Side-chain changes in a minibinder against Mini-ribonuclease 3

The target was Mini-ribonuclease 3 from Eubacteriales, possibly one domain of the full protein. Its site was largely helical, with nonpolar side chains lying among charged and polar ones.

Target sequence: MPRSWQEMNALTLAYLGDVVYELWVRTHLLNNGYEKVNELHRLATQYVRAGTQAKLLHHILPHLDEQELSVVHRGRNAKGGHPKSTDVVTYRYATGFEALVGYWQLTGRTERMLWAFEQVDQFVGEEDEGKGKGETAKEEESITDALSPAEQSEIDC

Starting sequence of the 81-residue minibinder: DKDDEDEEEEIKRVKALLKFLLDKYVDFLENEKSVEEFEKFLEDIYKKIAKILSDNARFLFKSFLEQMIYQFKYILEKRKQ

Folding the sequences together gives this model.
Amino acid sequence: MPRSWQEMNALTLAYLGDVVYELWVRTHLLNNGYEKVNELHRLATQYVRAGTQAKLLHHILPHLDEQELSVVHRGRNAKGGHPKSTDVVTYRYATGFEALVGYWQLTGRTERMLWAFEQVDQFVGEEDEGKGKGETAKEEESITDALSPAEQSEIDC
Amino acid sequence: DKDDEDEEEEIKRVKALLKFLLDKYVDFLENEKSVEEFEKFLEDIYKKIAKILSDNARFLFKSFLEQMIYQFKYILEKRKQ
């Protein structure tokens, strides 16, 4: 049974959007010929950092409809932990972007998603004024194997 | 309130699993596995995980797996051209 995006809190949408966006990023890089694991990880980090996400969101904001803007605002205003060393404004914009991606995923708006994602390359490698935003919540959330040893062995086979 | 914290922790664990699957996604493409092999791999994982997830977490999990399959097919089609 599909779930309404209105029934999900904004952080849940953002969690989904985070992995959907990273999936596209890795596919994008593979499609452009980046095959080495370390290179792929390094380049992917440049795409998924909060600064890059915030710049992309700012670029597309004028083209968003009322529903999309509402989702962005929910993500920006969501109460969640963020690193104290991270520019809070940039982190909130990145969360807004991720919530928007989650909304697009759950509502099947693939064409909107691709339209946005295809514009990201121009923002990769740009430094926001704050710099040092490379350590995002993404790294903290990719850390541990949250699975039990049995569950991990099932996956590794 | 406490139920909300339990749900958030579950979603974080699901997200960690999905990030692990992103690494597998890359591995399957780099090792030139077929769409059918990738679909089978995901189906096997879904069968093991889905019944221990809440309805919301299962919905998100399934939605993401469907997107993974879509992207896998997309990049294989691009490679034919």

All structures and outcomes described here were computed, and none was tested by experiment. Each round changed the best design so far, called the parent, and was judged against it. At the start, the binder's first helix lay along target Y15, V19, L23 and R26, while its third ran from target P2 and L106 past Q105 to N31.

The first round, K15->F, was predicted to leave binding about the same. In the first helix, the lysine had rested against target Y15 and formed a salt bridge with D18. Phenylalanine gave up that bridge but lay against target Y15, L16 and V19, while binder E7 paired with target R3. Gains and losses may have cancelled, and the parent stayed.

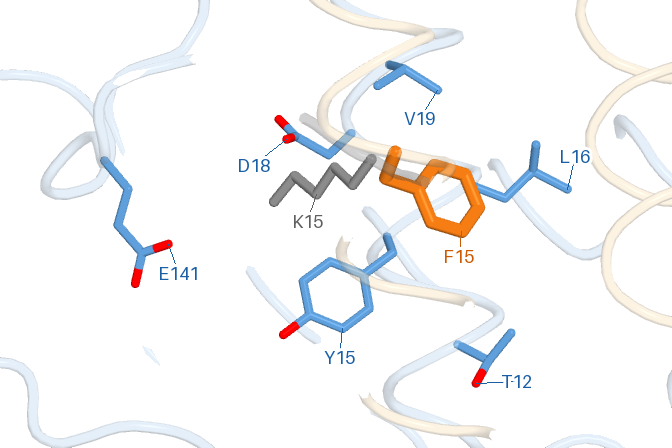
K15->F near target Y15, L16, D18 and V19, with the old side chain gray, the new one orange and target residues blue. Each close-up shows one of several predicted models, with close polar atoms joined by dashes; the text counts only contacts that most of the models share.

With F20->L, the binder was about as likely to bind, by the model. The phenylalanine, also in the first helix, had leaned on target I155, whereas the smaller leucine found no lasting partner. That contact seemed dispensable, and the change was not kept.

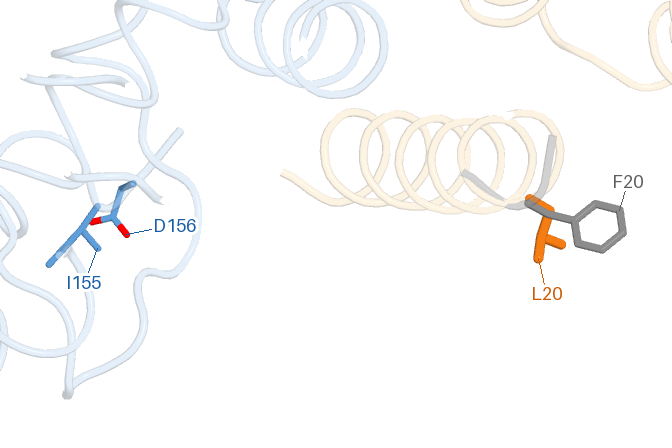
F20->L beside target I155 and D156.

The change E30->L was predicted to improve binding. The first-helix glutamate had only grazed target L30 and E35, and leucine settled against both, although binder V26 lost touch with target L40. Leucine plausibly offered the target's L30 a nonpolar partner while removing a negative charge from beside its E35. This design became the parent.

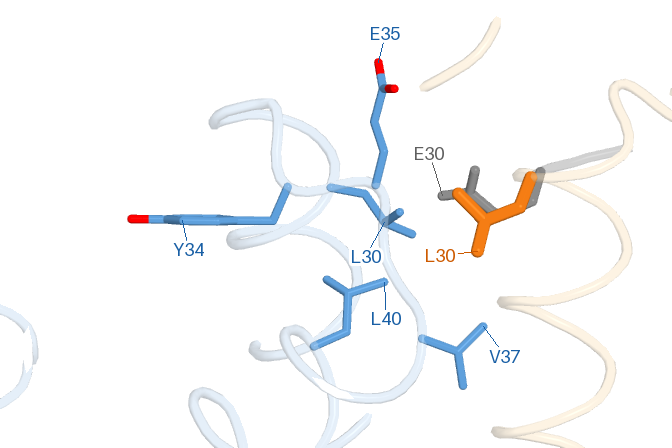
E30->L among target L30, E35, V37 and L40.

Next, L22->E was computed to be unfavorable. From the middle of the first helix, leucine had pressed against target E22, L23 and R26. Glutamate still touched target E22 and L23, but brought a like charge close to the former. Binder F59 also parted from target L106, and binder Q67 from target L23 and Q105. Charge repulsion and the cost of shielding a carboxylate from water probably unsettled the wider interface, and the change was discarded.

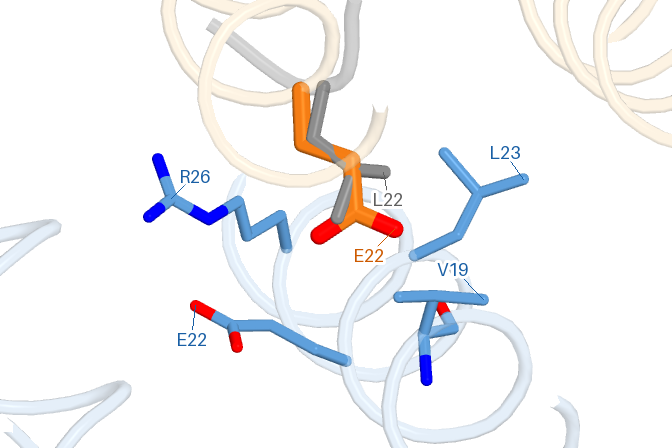
L22->E facing target V19, E22, L23 and R26.

Together, K19->R and D23->E made no clear difference to predicted binding. Arginine retained the lysine's salt bridges to target D18 and E22 but not its contact with V19. Glutamate retained the aspartate's bridge to target R26 and added a hydrogen bond to H41, while binder L22 slipped off target R26. Preserving the charges apparently sufficed at these first-helix positions. Neither change was adopted.

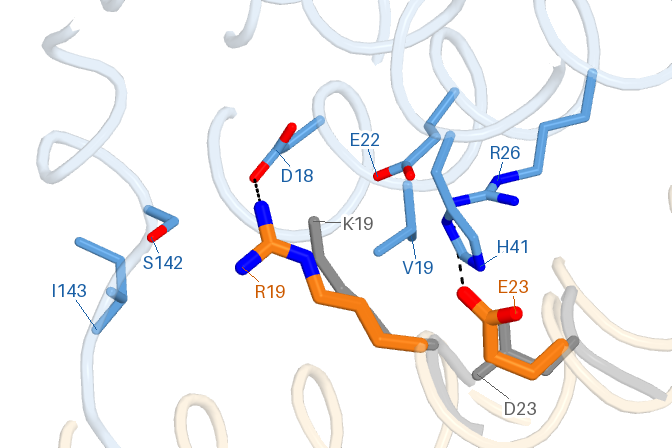
K19->R and D23->E with target D18, V19, E22, R26 and H41.

The pair Y25->K and K48->A left the binder far less likely to bind, by the model. Binder Y25 had lain against target L23 and hydrogen-bonded to T27, whereas K48, in the second helix, had only brushed target I155 and D156. The variant could not be placed on the target with confidence, so no new contacts could be read. Replacing an aromatic ring with a charge beside target L23 seemed the likelier cause, but the changes were not separated. Both were rejected.

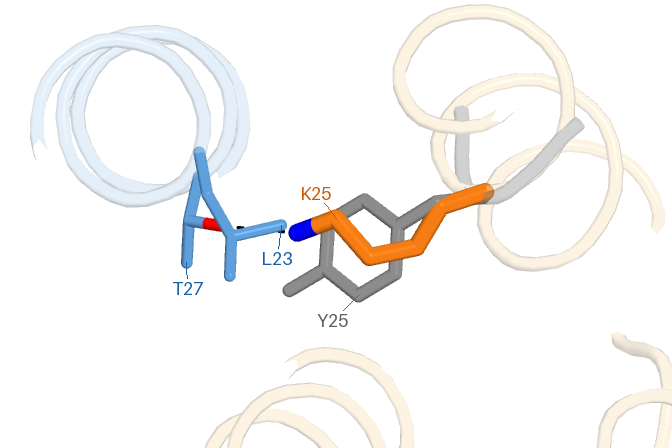
Y25->K near target L23 and T27.

Combining E8->M with K15->H was computed to be favorable. Early in the first helix, glutamate had scarcely reached target L11 and Y15, and methionine lay against both as well as N9. Histidine stayed on target Y15 and replaced the salt bridge to D18 with a hydrogen bond, while binder L22 gained contact with target V19. Fuller nonpolar coverage was a plausible explanation, though neither change could be credited alone. Both entered the parent.

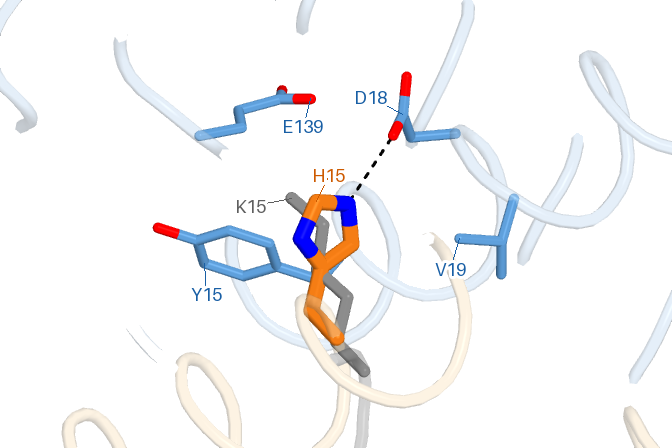
K15->H beside target Y15, D18 and V19.

Predicted binding held steady with V26->E and A50->V. The valine at 26 had simply touched target R26. Glutamate formed a salt bridge with it, hydrogen-bonded to target H41 and met L40. Binder position 50, in the second helix, had no lasting contact in either form. The new polar bonds may only have repaid the cost of taking a charge out of water, and the parent was retained.

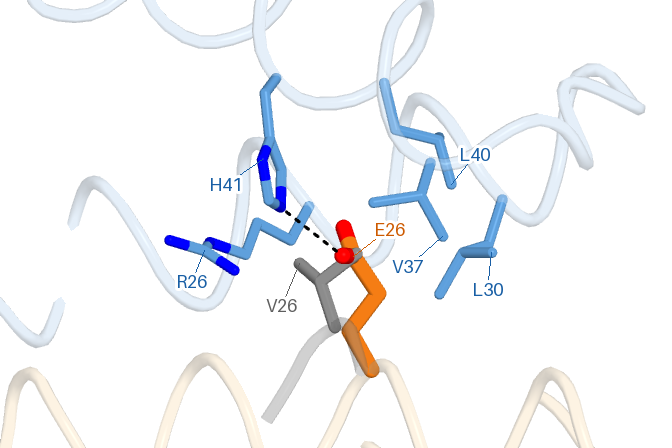
V26->E with target R26, L40 and H41.

The change I49->V was computed to be neutral and was set aside. Neither side chain at this second-helix position engaged the target steadily, so trimming a methyl group presumably cost the interface little.

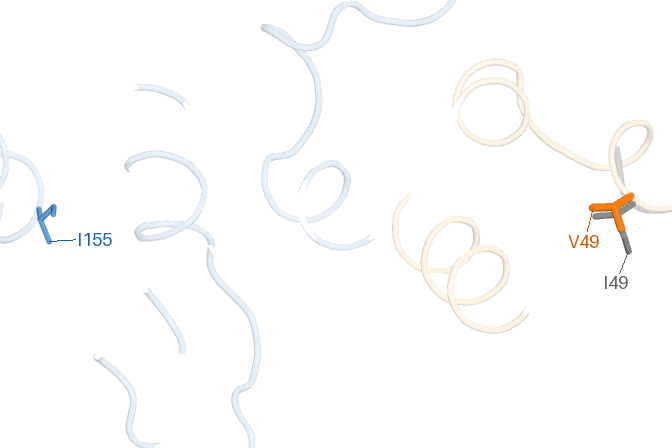
I49->V with target I155.

A variant carrying Y25->W and V26->E was about as likely to bind as the parent, by the model. Tryptophan lost the tyrosine's hydrogen bond to target T27 but spread across L23, R26, T27 and L30, and glutamate again bonded to target R26 and H41. Meanwhile, binder L22 left target V19, and binder L29 and L30 left target L30. The larger ring seemed to be accommodated at its neighbors' expense. The pair was not carried forward.

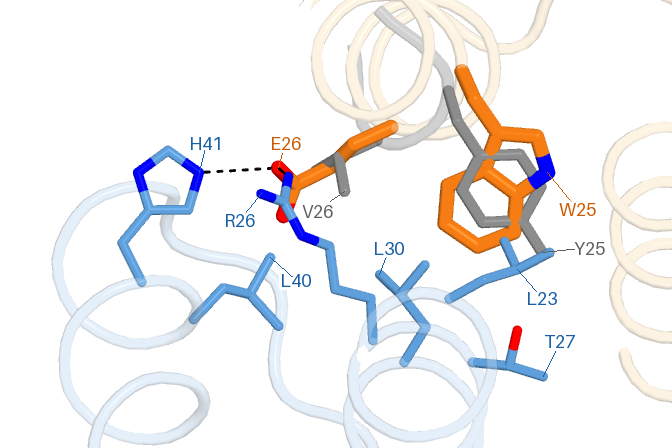
Y25->W and V26->E against target L23, R26, T27, L30 and H41.

In the third helix, I75->L was predicted neither to improve nor to impair binding. Leucine kept the isoleucine's contacts with target L30 and N31 but lost T27. This edge of the site appeared tolerant of a different branching pattern, and isoleucine stayed.

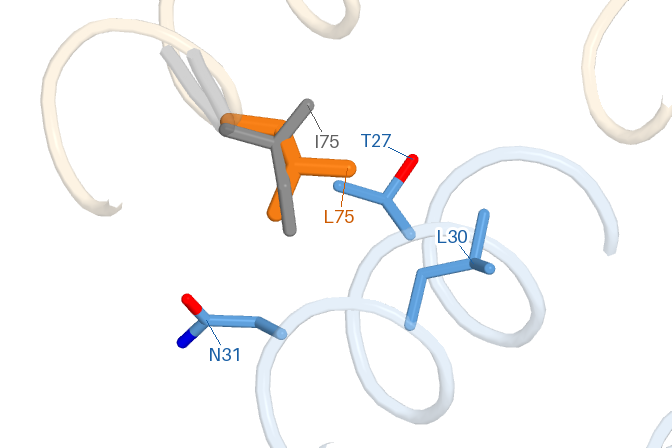
I75->L near target T27, L30 and N31.

Making Q67->L and Q71->T together had little computed effect on binding. Both third-helix glutamines had rested on target L23, as did their replacements. Leucine also reached target V20, but the hydrogen bonds from binder Q67 and S63 to target Q105 disappeared. Nonpolar contact may have compensated for them, and the parent was unchanged.

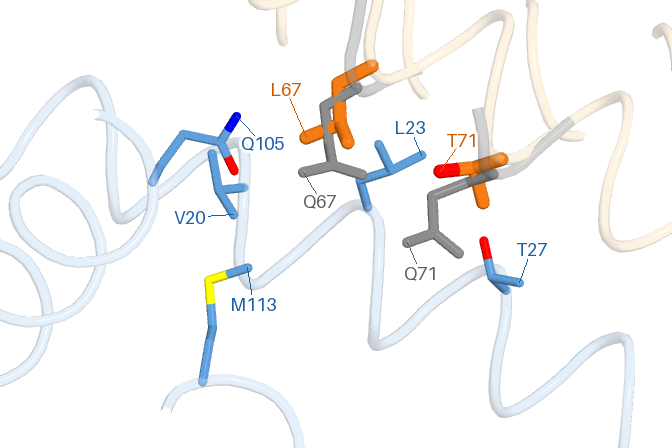
Q67->L and Q71->T with target V20, L23 and Q105.

The change I11->M left the modelled likelihood of binding much as it was. Methionine covered target T12 and Y15 from the first helix just as isoleucine had, suggesting that the exact shape mattered little. It was not kept.

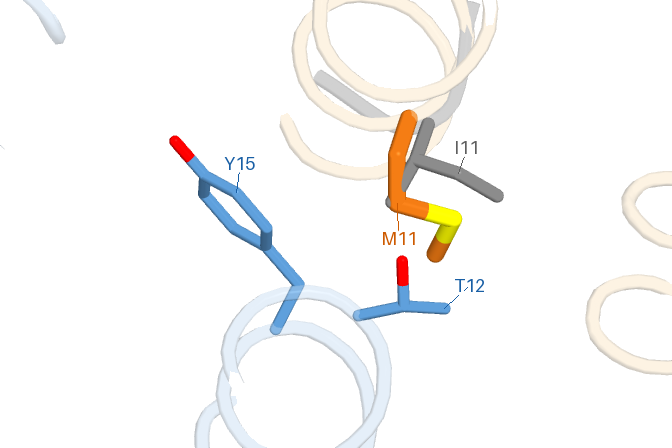
I11->M beside target T12 and Y15.

The combination of I11->V and V26->E was computed to be neutral. The smaller valine still reached target T12 and Y15, and glutamate engaged target R26, L40 and H41, while binder N56 no longer rested against target R3. Position 11 again appeared tolerant, and the parent stood.

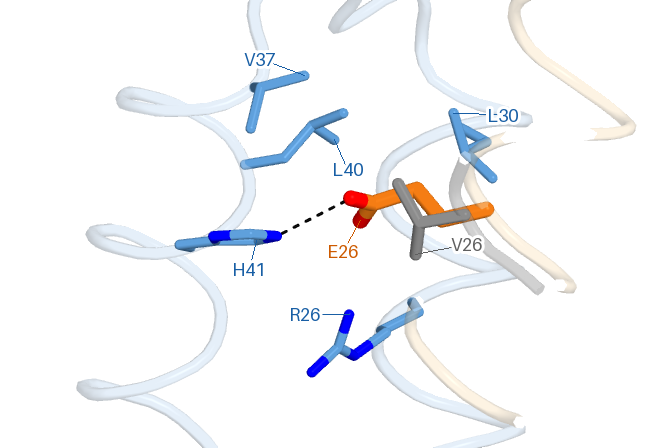
V26->E among target R26, L40 and H41.

When V26->E was paired with Q67->L, predicted binding stayed level. Glutamate bonded to target R26 and H41, and leucine lay on target V20 and L23, again at the cost of the hydrogen bonds from binder positions 63 and 67 to target Q105. Adding polar bonds in one place while losing them in another brought no evident gain, and neither change was retained.

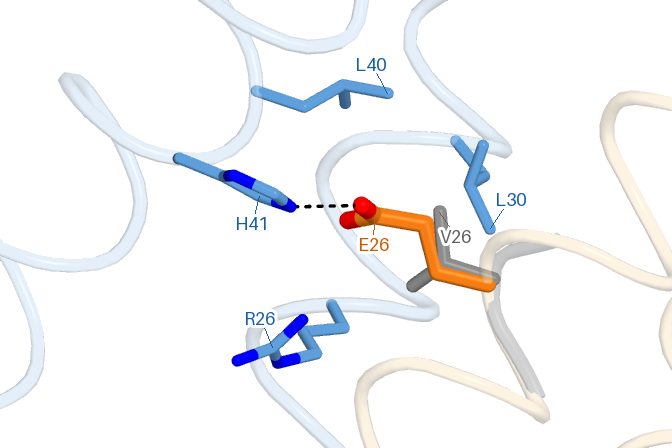
V26->E facing target R26, L40 and H41.

With R13->M and Q67->L, the binder was neither clearly more nor less likely to bind, by the model. Position 13, in the first helix, had no steady partner before or after. Leucine repeated its exchange of target Q105 for V20, and binder S63 again lost its side-chain bond. Binder L30 gained target V37, while binder N56 and F59 loosened from target R3 and L106, respectively. These shifts seemed to balance, and the parent stayed.

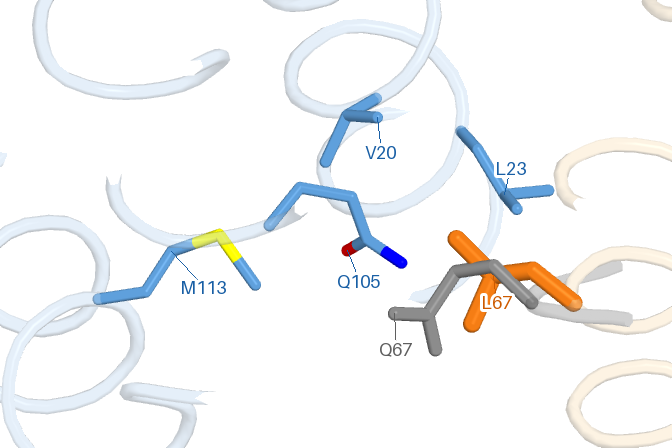
Q67->L near target V20, L23 and Q105.

Introducing A16->G and I52->G was predicted to leave binding essentially unaltered. The first-helix alanine had just grazed target I143, the second-helix isoleucine had no steady contact, and neither glycine engaged the target. Glycine usually destabilizes helices, but no such cost was evident in the outcome. The changes were dropped.

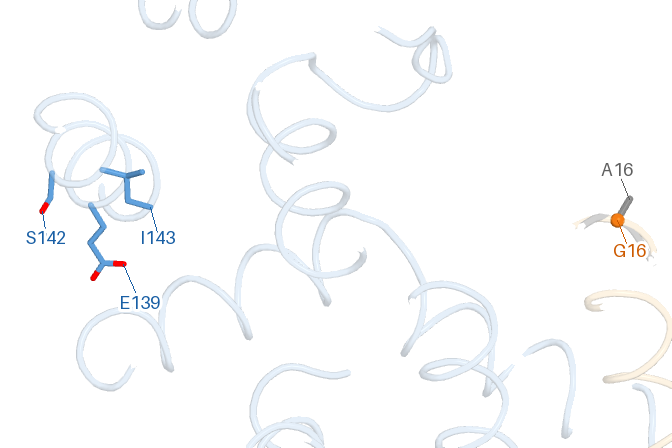
A16->G with target E139, S142 and I143.

The changes R13->K and A16->Q were computed to be neutral overall. Position 13 remained without a partner, and glutamine made no lasting contact where alanine had brushed target I143, although binder D55 came to rest on target P2. Both positions seemed peripheral, and the parent was kept.

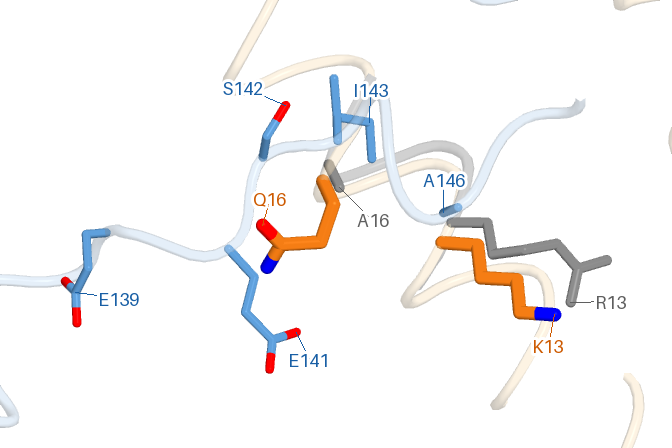
R13->K and A16->Q with target E141, S142 and I143.

For M8->L with F59->I, predicted binding was close to the parent's. Leucine held target L11 and Y15 but not N9. In the third helix, phenylalanine had lain on target P2 and L106, whereas isoleucine hardly reached L106, and binder N56 gained contact with target M8. Smaller nonpolar residues appeared acceptable here, but were not adopted.

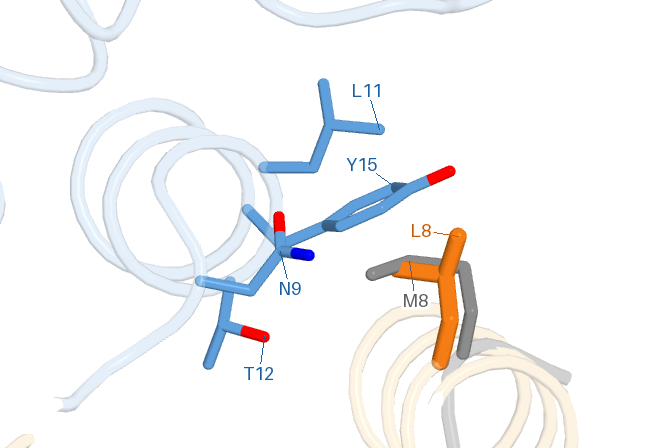
M8->L beside target N9, L11 and Y15.

The best design overall carried E30->L, E8->M and K15->H. It was more likely to bind than the starting design, by the model, and its interface was predicted with confidence.

Final sequence: DKDDEDEMEEIKRVHALLKFLLDKYVDFLLNEKSVEEFEKFLEDIYKKIAKILSDNARFLFKSFLEQMIYQFKYILEKRKQ

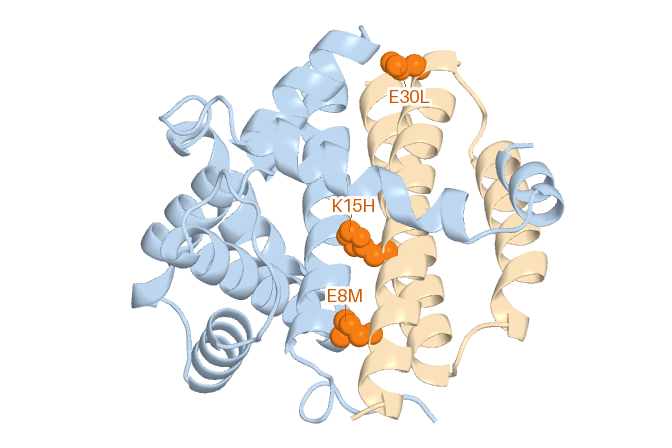
The final complex, with the target pale blue, the binder pale orange and side chains differing from the start shown as orange spheres.

The predictions favored a binder that covered the target's nonpolar surface from L11 and Y15, through V19 and L23, to L30. At the ends of this strip, they favored leucine at binder position 30 and, as a pair, methionine at 8 with histidine at 15. At its center, they supported leucine at 22 and an aromatic residue at 25. Binder F64 and M68 also covered target L23, but were never varied. Alongside lay a positive residue at binder 19 for target D18 and E22, and a negative one at 23 for target R26, although charge reversal was not tested. Binder positions 11, 59 and 75 accepted other nonpolar residues, while extra polar bonds from 26 and changes away from the interface brought no predicted gain. The things to avoid were an acid at binder 22, beside target E22, and the combination of lysine at 25 with alanine at 48.